Engineer: The target is enoyl-CoA hydratase, possibly just one domain, and its site spans strands, flanking helices and loops. The binder is a 91-residue minibinder.

Target sequence: MDMPMELQQAVRAANADDDVRVILLYGKGKAFCSGYDLKQFAEGERGSAPGSQTMPWCPYKDYSQVMHPCTEAFMSLWRSLKPVVCKVHGYAVAGGSDIALCSDIIYMADDALIGYPPSRLWGCPTTAMWVYRVGAEKAKRLLLTGDLIDGQEAARIGLVCKSVPAAELDSETDRLVNRIASVPTNQLFFQKQVINQAVEQMGLASTQRLATIFDGMTRHSPEGVVFQERCREVGFKEVVLERDEGDWGAQGPSSKL

Starting binder: MTVTVKADAGDIRAIVSAVFSLVGIDEDDDDVEGDIVVLPFYAKDKNGKLRTRLPTIILLDEDGKNSKRVTVTPGDDDKTVTLDIEDFNDN

Here is the predicted structure of the unmutated complex.
């Protein structure tokens, strides 16, 4: 929970600083982001962290104490009064794709990967940004399979603004950020607000509420409960491999598919 | 912690690289993933100097326990900067 709240606090700090014109968001190390700690979610004791499976499941607590706050924290990027540029190297998956897709402009390395593999079994992209970026058919193509796509494909379909060779990602994003930073804050604010208003009028808020609720439902379906039980038995990383390679029915990969 | 390093105050990449070294992050380490750098950015003047205060660099840790805030102060000769590294939420 702490990382999404700290992201929101960082955005607030940048917005309050009269000298800041634009926020640059990127990951350190070999990848952009895989999201908050799903391993602790899946492997932890029941009730040991917010959003852990407490049975019987309480949709109100799941939504009010965990998922809605996280969605709102990611949406601080969208709601930022100053532009947010995101560069993606390595991968932006699961909650990491939610974070990236809440930014205003994304540049990707050609070989970087983006997607939401939890849609295969245990999760739903709660910010619901996919459909607004690529349209309904392409959003279905990606979310009904959980497939990853690289930066070249993401740019081609309009999920992100541009794809460049990995060696050029830093210089290309620096050029963009410097270009934006040369524009007065008032003009940046005016333009972003008008553009965001158009997307809000397409039902973004209500779609996000549904997606945020349904994320909890995916984790508490029969197969979602089995997924978490398997994570406690053999570890989250191992079960994710099973999810991505297996034919999951209602009961899990090997005994139930 | 406070450390003075050789870097031009306008060279954001050099400053970020120095911060990574000081906090012990190896960008080539396969175990490092999921951290996010939030980098507020400032306009440069016609001489390439930042028009305002130097950037505040915020390093977010995946679980939020080791997040850092870095305040950058230029040295008198434009060849050094002082980095003030503190816990992000240590108020």
């Amino acid at each position: 929970m702490d990382m999404p709240m700290e992201l929101q606090q960082a955005v607030r700090a940048a917005n309050a600083d009269d000298d800041v014109r634009v926020i640059l968001l990127y990951g350190k190390g070999k990848a952009f982001c895989s999201g908050y700690d799903l391993k602790q979610f899946a492997e932890g004791e029941r009730g040991s962290a917010p959003g852990s499976q407490t049975m019987p499941w309480c949709p109100y607590k799941d939504y009010s104490q965990v998922m809605h706050p996280c969605t709102e924290a990611f949406m601080s990027l969208w709601r930022s009064l100053k532009p947010v540029v995101c560069k993606v190297h390595g991968y932006a998956v699961a909650g990491g794709s939610d974070i990236a897709l809440c930014s205003d402009i994304i540049y990707m390395a050609d070989d970087a990967l983006i997607g939401y593999p939890p849609s295969r079994l245990w999760g739903c992209p709660t910010t619901a940004m996919w459909v607004y970026r690529v349209g309904a058919e392409k959003a279905k193509r990606l979310l009904l399979t959980g497939d990853l796509i690289d930066g070249q494909e993401a740019a081609r379909i309009g999920l992100v603004c541009k794809s460049v060779p990995a060696a050029e990602l830093d210089s290309e994003t620096d050029r963009l950020v410097n270009r934006i930073a040369s524009v007065p804050t008032n003009q940046l604010f005016f333009q972003k607000q008008v553009i965001n208003q158009a997307v809000e009028q397409m039902g973004l808020a209500s779609t996000q509420r549904l997606a945020t609720i349904f994320d909890g439902m995916t984790r508490h379906s029969p197969e979602g409960v089995v997924f978490q039980e398997r994570c406690r038995e053999v570890g989250f990383k191992e079960v994710v491999l099973e999810r991505d390679e297996g034919d999951w029915g209602a009961q899990g990969p090997s005994s139930k598919l | 912690m406070t450390v003075t390093v050789k870097a031009d105050a306008g060279d954001i990449r050099a400053i970020v690289s120095a911060v990574f070294s000081l906090v012990g992050i190896d960008e080539d380490d396969d175990d490092v993933e999921g951290d996010i750098v939030v980098l507020p950015f400032y306009a440069k003047d016609k001489n390439g100097k930042l028009r305002t205060r130097l950037p505040t660099i915020i390093l977010l840790d995946e679980d939020g326990k080791n997040s850092k805030r870095v305040t950058v102060t230029p040295g008198d000769d434009d060849k050094t900067v002082t980095l003030d590294i503190e816990d992000f939420n240590d108020n």

Analyst: Every structure and outcome here is computed rather than measured. Mutations are always in the binder, and the partners a binder residue contacts are the target's.

Engineer: The first round is F41→E. In strand 2, F41 makes backbone hydrogen bonds with target R21 and V22 and rests against V22, V177, N178 and A181. Any binding benefit?

Analyst: None. It's a predicted liability, leaving no reliable placement. Burying a charge in that largely nonpolar patch is probably costly.

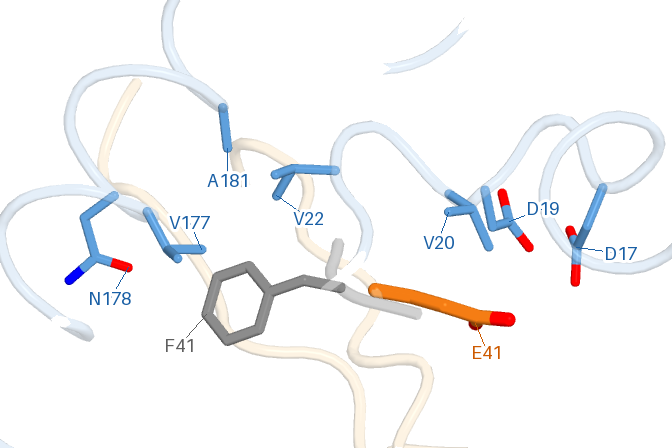
F41→E near target V22, V177 and A181, with the old side chain gray, the new one orange and target residues blue. Here and below, any dashes link polar atoms that lie close in one sampled model; the text follows the consensus of the predictions, so the two can differ.

Engineer: V37 and L39 pair with the backbone of target Y26 and L24 and lean on those residues. Would V37→T with L39→A be a gain or a loss?

Analyst: A predicted loss, with the binding position uncertain. Less hydrophobic surface may undermine the strand pairing, though neither mutation can be singled out.

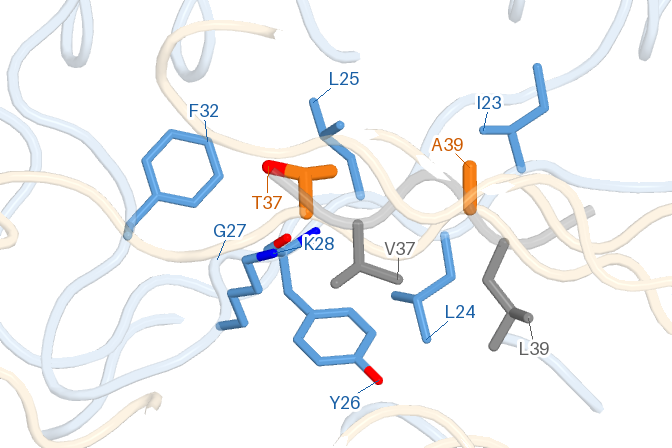
V37→T and L39→A, overlaid on the earlier pose, near target L24 and Y26.

Engineer: Loop residue G64 grazes target D2, M3 and E6, while S67 hydrogen-bonds to E6. With G64→S and S67→D, would you call the binder stronger or weaker?

Analyst: Weaker, by prediction, and it finds no convincing pose. Aspartate might repel target E6, or the loop may need glycine's flexibility.

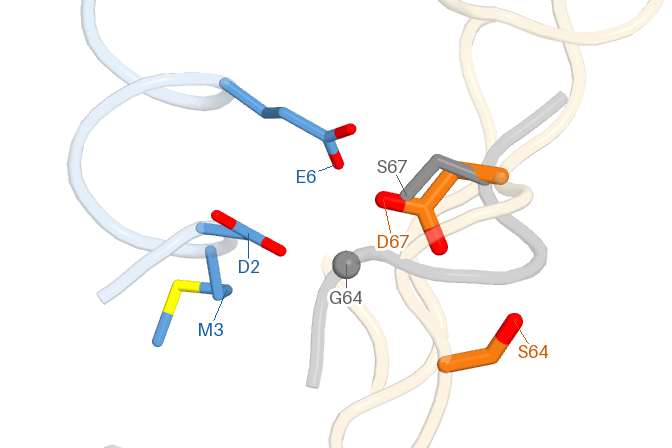
G64→S and S67→D, overlaid on the earlier pose, near target D2, M3 and E6.

Engineer: G34, in strand 2, skims target F32, C33 and S34. Explain whether G34→L gains or loses affinity.

Analyst: It loses predicted affinity, and its placement becomes unclear. Leucine may not fit there. The starting design remains the running best.

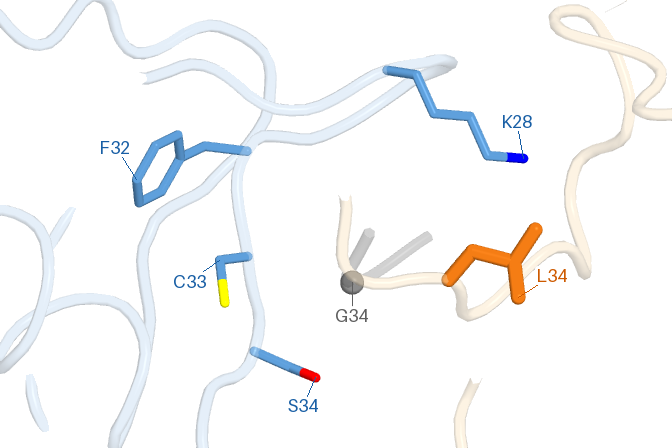
G34→L near target F32, C33 and S34.

Engineer: Next come A14→E, F20→R, D35→L and P40→V. In helix 1, binder A14 has no lasting contact and F20 touches target K28. In strand 2, D35 pairs with K28, and P40 meets target A14 and V20. Would swapping to this variant improve our hit?

Analyst: Yes, a large predicted improvement, and it becomes the running best. The pose shifts, sliding the strand pairing along by one residue. V40 takes over F41's backbone bonds to target R21 and V22 and touches V177, while G34 now pairs with K28. L35 nestles against M3, L25 and F32, roughly where binder I36 was. R20 hydrogen-bonds to the K28 backbone, and E14 has no steady partner.

Valine supplies the backbone NH that proline lacks, and leucine suits a hydrophobic patch. Both plausibly support the new alignment, but no mutation is isolated.

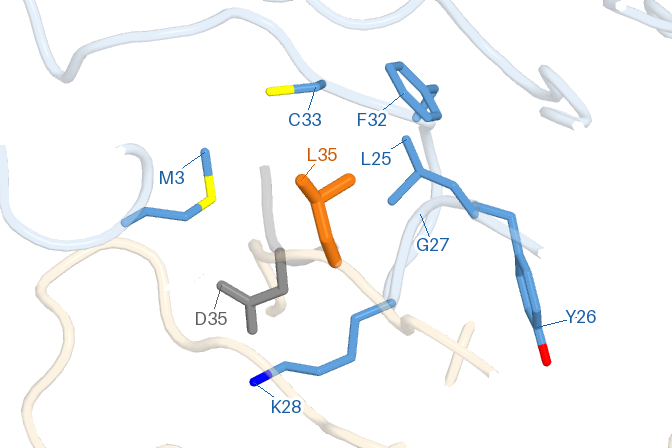
D35→L near target M3, L25, K28 and F32.

Engineer: In this pose, helix residue R13 touches target D170 and forms a salt bridge with D174, while F41 lies against D19 and V20. Does R13→Q with F41→E favor binding or disfavor it?

Analyst: It favors predicted binding, so both carry forward. Q13 touches both helix aspartates and hydrogen-bonds to D174, which binder I12 now also meets. E41 sits close to the like charges of target D17 and D19, so it may merely be tolerated. Position 41 has left the nonpolar patch, which could explain the contrast with the first round.

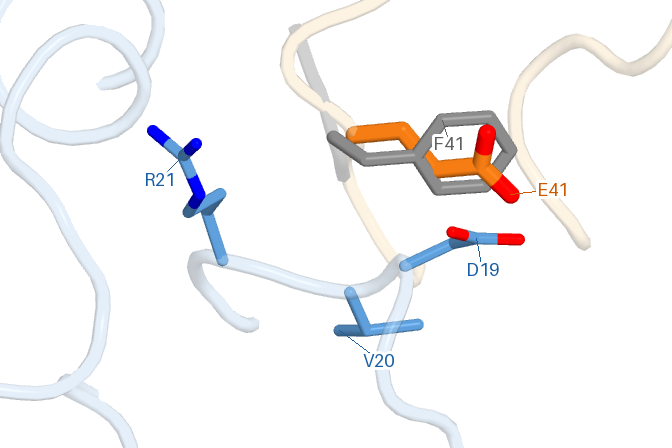
F41→E near target D19, V20 and R21.

Engineer: I15, in helix 1, has no lasting target contact. Any binding benefit from I15→V?

Analyst: Yes, a predicted benefit, and it joins the running best. V15 has no steady partner either. Binder E62 gains contact with target Y36, but the contacts don't explain how.

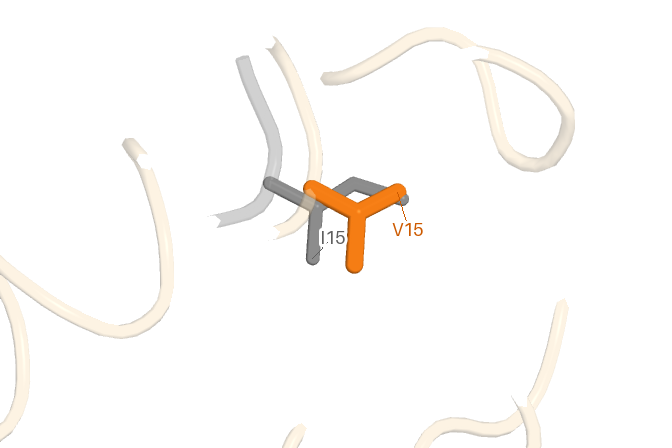
I15→V, with no target residue close enough to draw.

Engineer: In the loops, D29 brushes target K30, G64 skims M1, D2, M3 and E6, and N89 grazes M1 and Q9. F88 rests on E6, Q9 and A10. Would D29→W, G64→I, F88→S and N89→Y together be a gain or a loss?

Analyst: A predicted loss. I64 settles against target D2 and E6, but W29 and Y89 make only glancing contact, and S88 lets go. Losing the phenylalanine ring, along with contacts at target K28 to K30, may outweigh the additions.

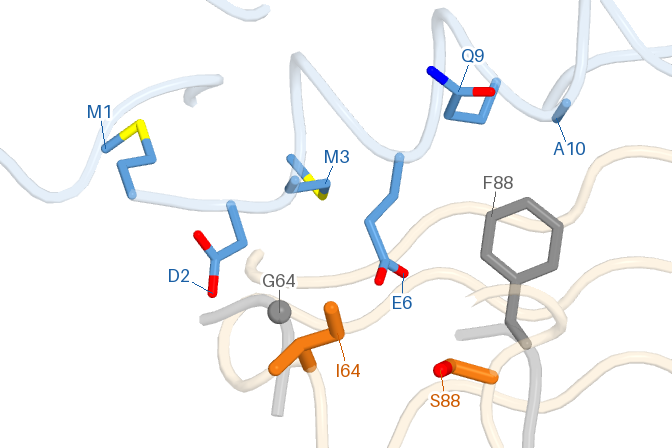
G64→I and F88→S near target D2, E6, Q9 and A10.

Engineer: K6, in strand 1, has no steady partner, and loop residue E62 leans on target Y36. With K6→E and E62→R, is the binder stronger or weaker?

Analyst: Neither; predicted binding is comparable, and the running best stays. R62 leaves Y36 and only brushes target M3, G35 and D37, suggesting the Y36 contact is dispensable.

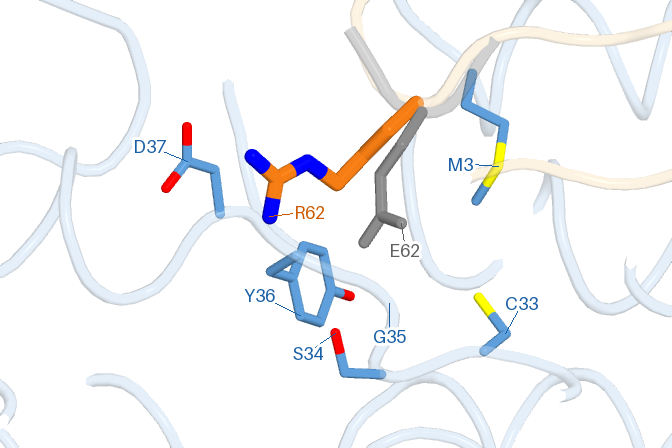
E62→R near target M3, G35, Y36 and D37.

Engineer: This round combines Q13→E, E27→D, I36→V and V40→I. Q13 hydrogen-bonds to target D174. Through their backbones, loop residue E27 pairs with K30, I36 with Y26, and V40 with R21 and V22. Explain whether the variant gains or loses affinity.

Analyst: It loses a great deal of predicted affinity. V36 and I40 keep their pairing, but E13 faces acidic D170 and D174. D27 disengages, and binder D31 pairs with target K30 instead. Repulsion and loop rearrangement are plausible causes, though they can't be separated from the strand changes.

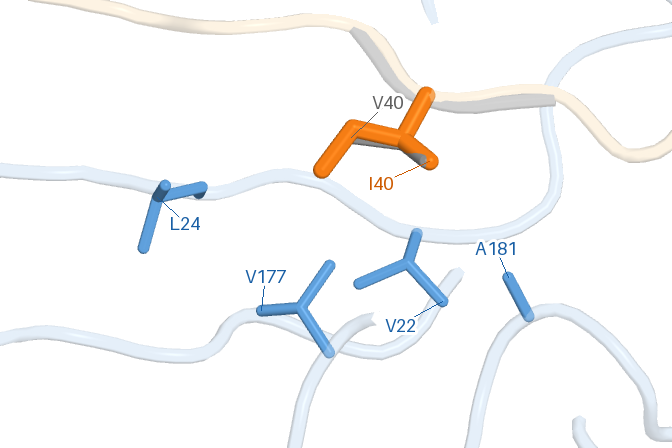
V40→I near target V22, L24 and V177.

Engineer: G34 pairs with target K28, L39 touches A14 and V20, I58 in strand 4 meets A10, and E62 meets Y36. Would swapping to G34→A, L39→F, I58→M and E62→K improve our hit?

Analyst: No, a large predicted setback. A34 keeps its pairing and presses on K28, F39 also reaches target A10 and A13, M58 retains A10, and K62 leaves Y36. Binder E27, D28 and V32 lose contacts along target K28 to K30. The extra bulk may displace that binder loop.

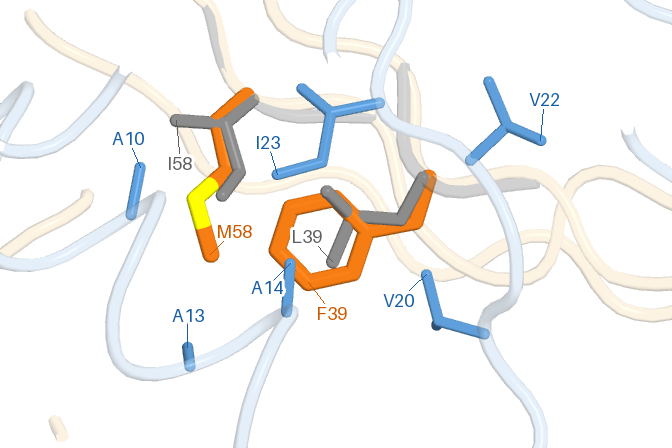
L39→F and I58→M near target A10, A13, A14 and V20.

Engineer: E41 lies against target D19, acid beside acid. Does E41→Q favor binding or disfavor it?

Analyst: Neither, it seems from the prediction, so E41 stays. Q41 keeps the contact without the charge, suggesting the repulsion costs little.

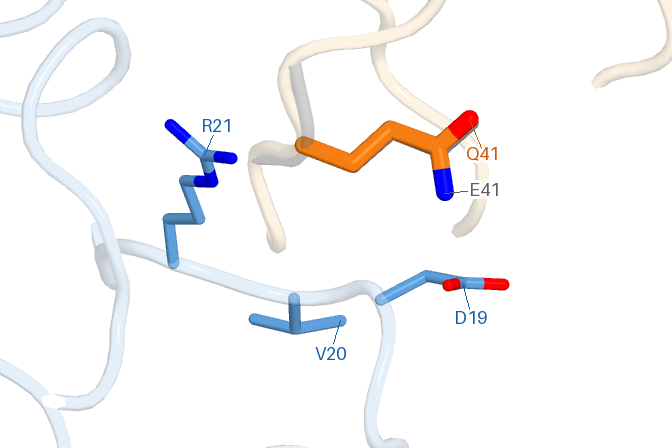
E41→Q near target D19, V20 and R21.

Engineer: L35 sits among target M3, L25, F32 and I99, and V40 against V22 and V177. Any binding benefit from L35→I with V40→Y?

Analyst: None. It's a large predicted liability. I35 trades F32 for C33. Y40 keeps its backbone bonds and reaches L24, but binder V38 loses its packing there, and I12 loses D174 and V177. Tyrosine may crowd its neighbors, or isoleucine's branching may fit poorly.

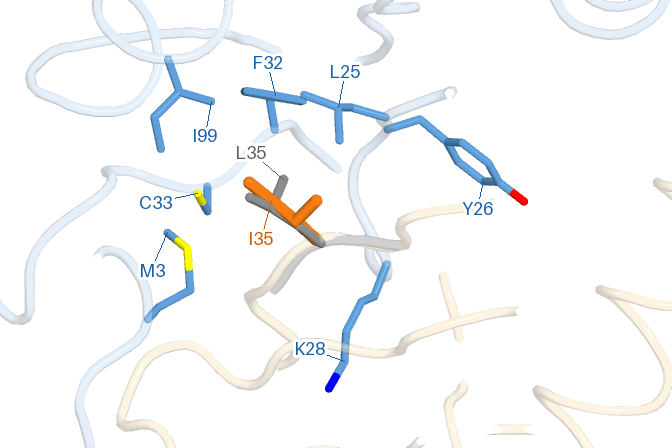
L35→I near target M3, L25, F32, C33 and I99.

Engineer: Back to E41, beside target D19. Would E41→R be a gain or a loss?

Analyst: Neither one, as modelled, and the running best stands. R41 forms salt bridges with target D17 and D19, while binder I12 loses V177. Water may compete for those charges, leaving little net reward.

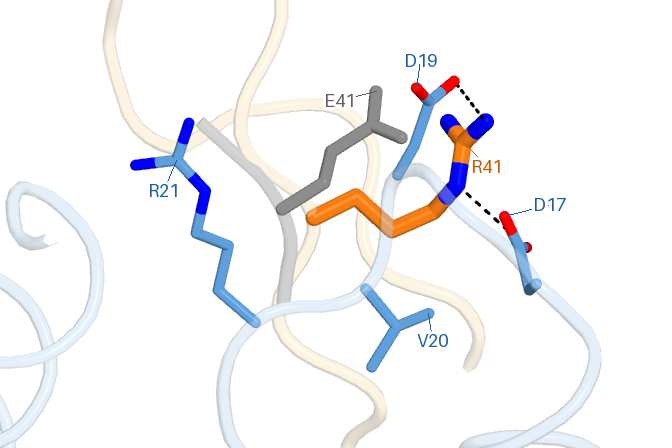
E41→R near target D17, D19 and V20.

Engineer: Which design is best overall?

Analyst: The one carrying R13→Q, A14→E, I15→V, F20→R, D35→L, P40→V and F41→E, predicted to bind far better than the start, with a confidently modelled interface.

Final binder: MTVTVKADAGDIQEVVSAVRSLVGIDEDDDDVEGLIVVLVEYAKDKNGKLRTRLPTIILLDEDGKNSKRVTVTPGDDDKTVTLDIEDFNDN

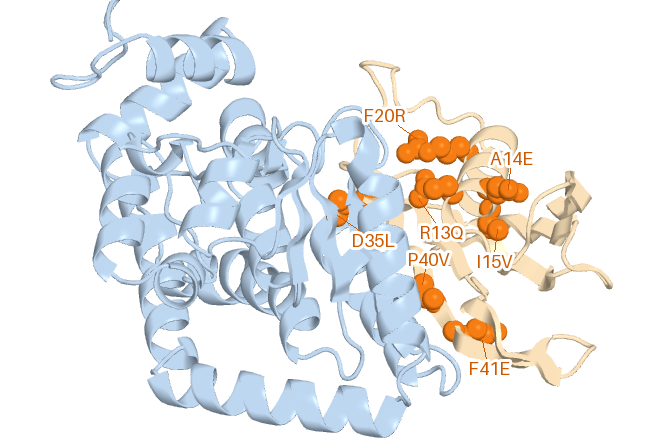
The final complex, target pale blue and binder pale orange, with side chains changed from the start as orange spheres.

Engineer: What does this target want from a binder?

Analyst: The predictions favor a paired strand, with binder G34, I36, V38 and V40 bonding to the target backbone from K28 back to R21. They favor moderate hydrophobic side chains along it: leucine at 35 against target M3, L25, F32 and I99, and valine at 40 against V22 and V177.

Around that strand, they favor neutral, polar Q13 beside target D170 and D174, R20 and the following loop holding target K28 to K30, and aromatic F88 over target E6, Q9 and A10. In the final pose, position 41 accepts either charge or none.

Variants with an acid at 13, extra bulk at 34, 39 or 40, or serine at 88 are predicted to bind worse, though most of those warnings come from combined mutations.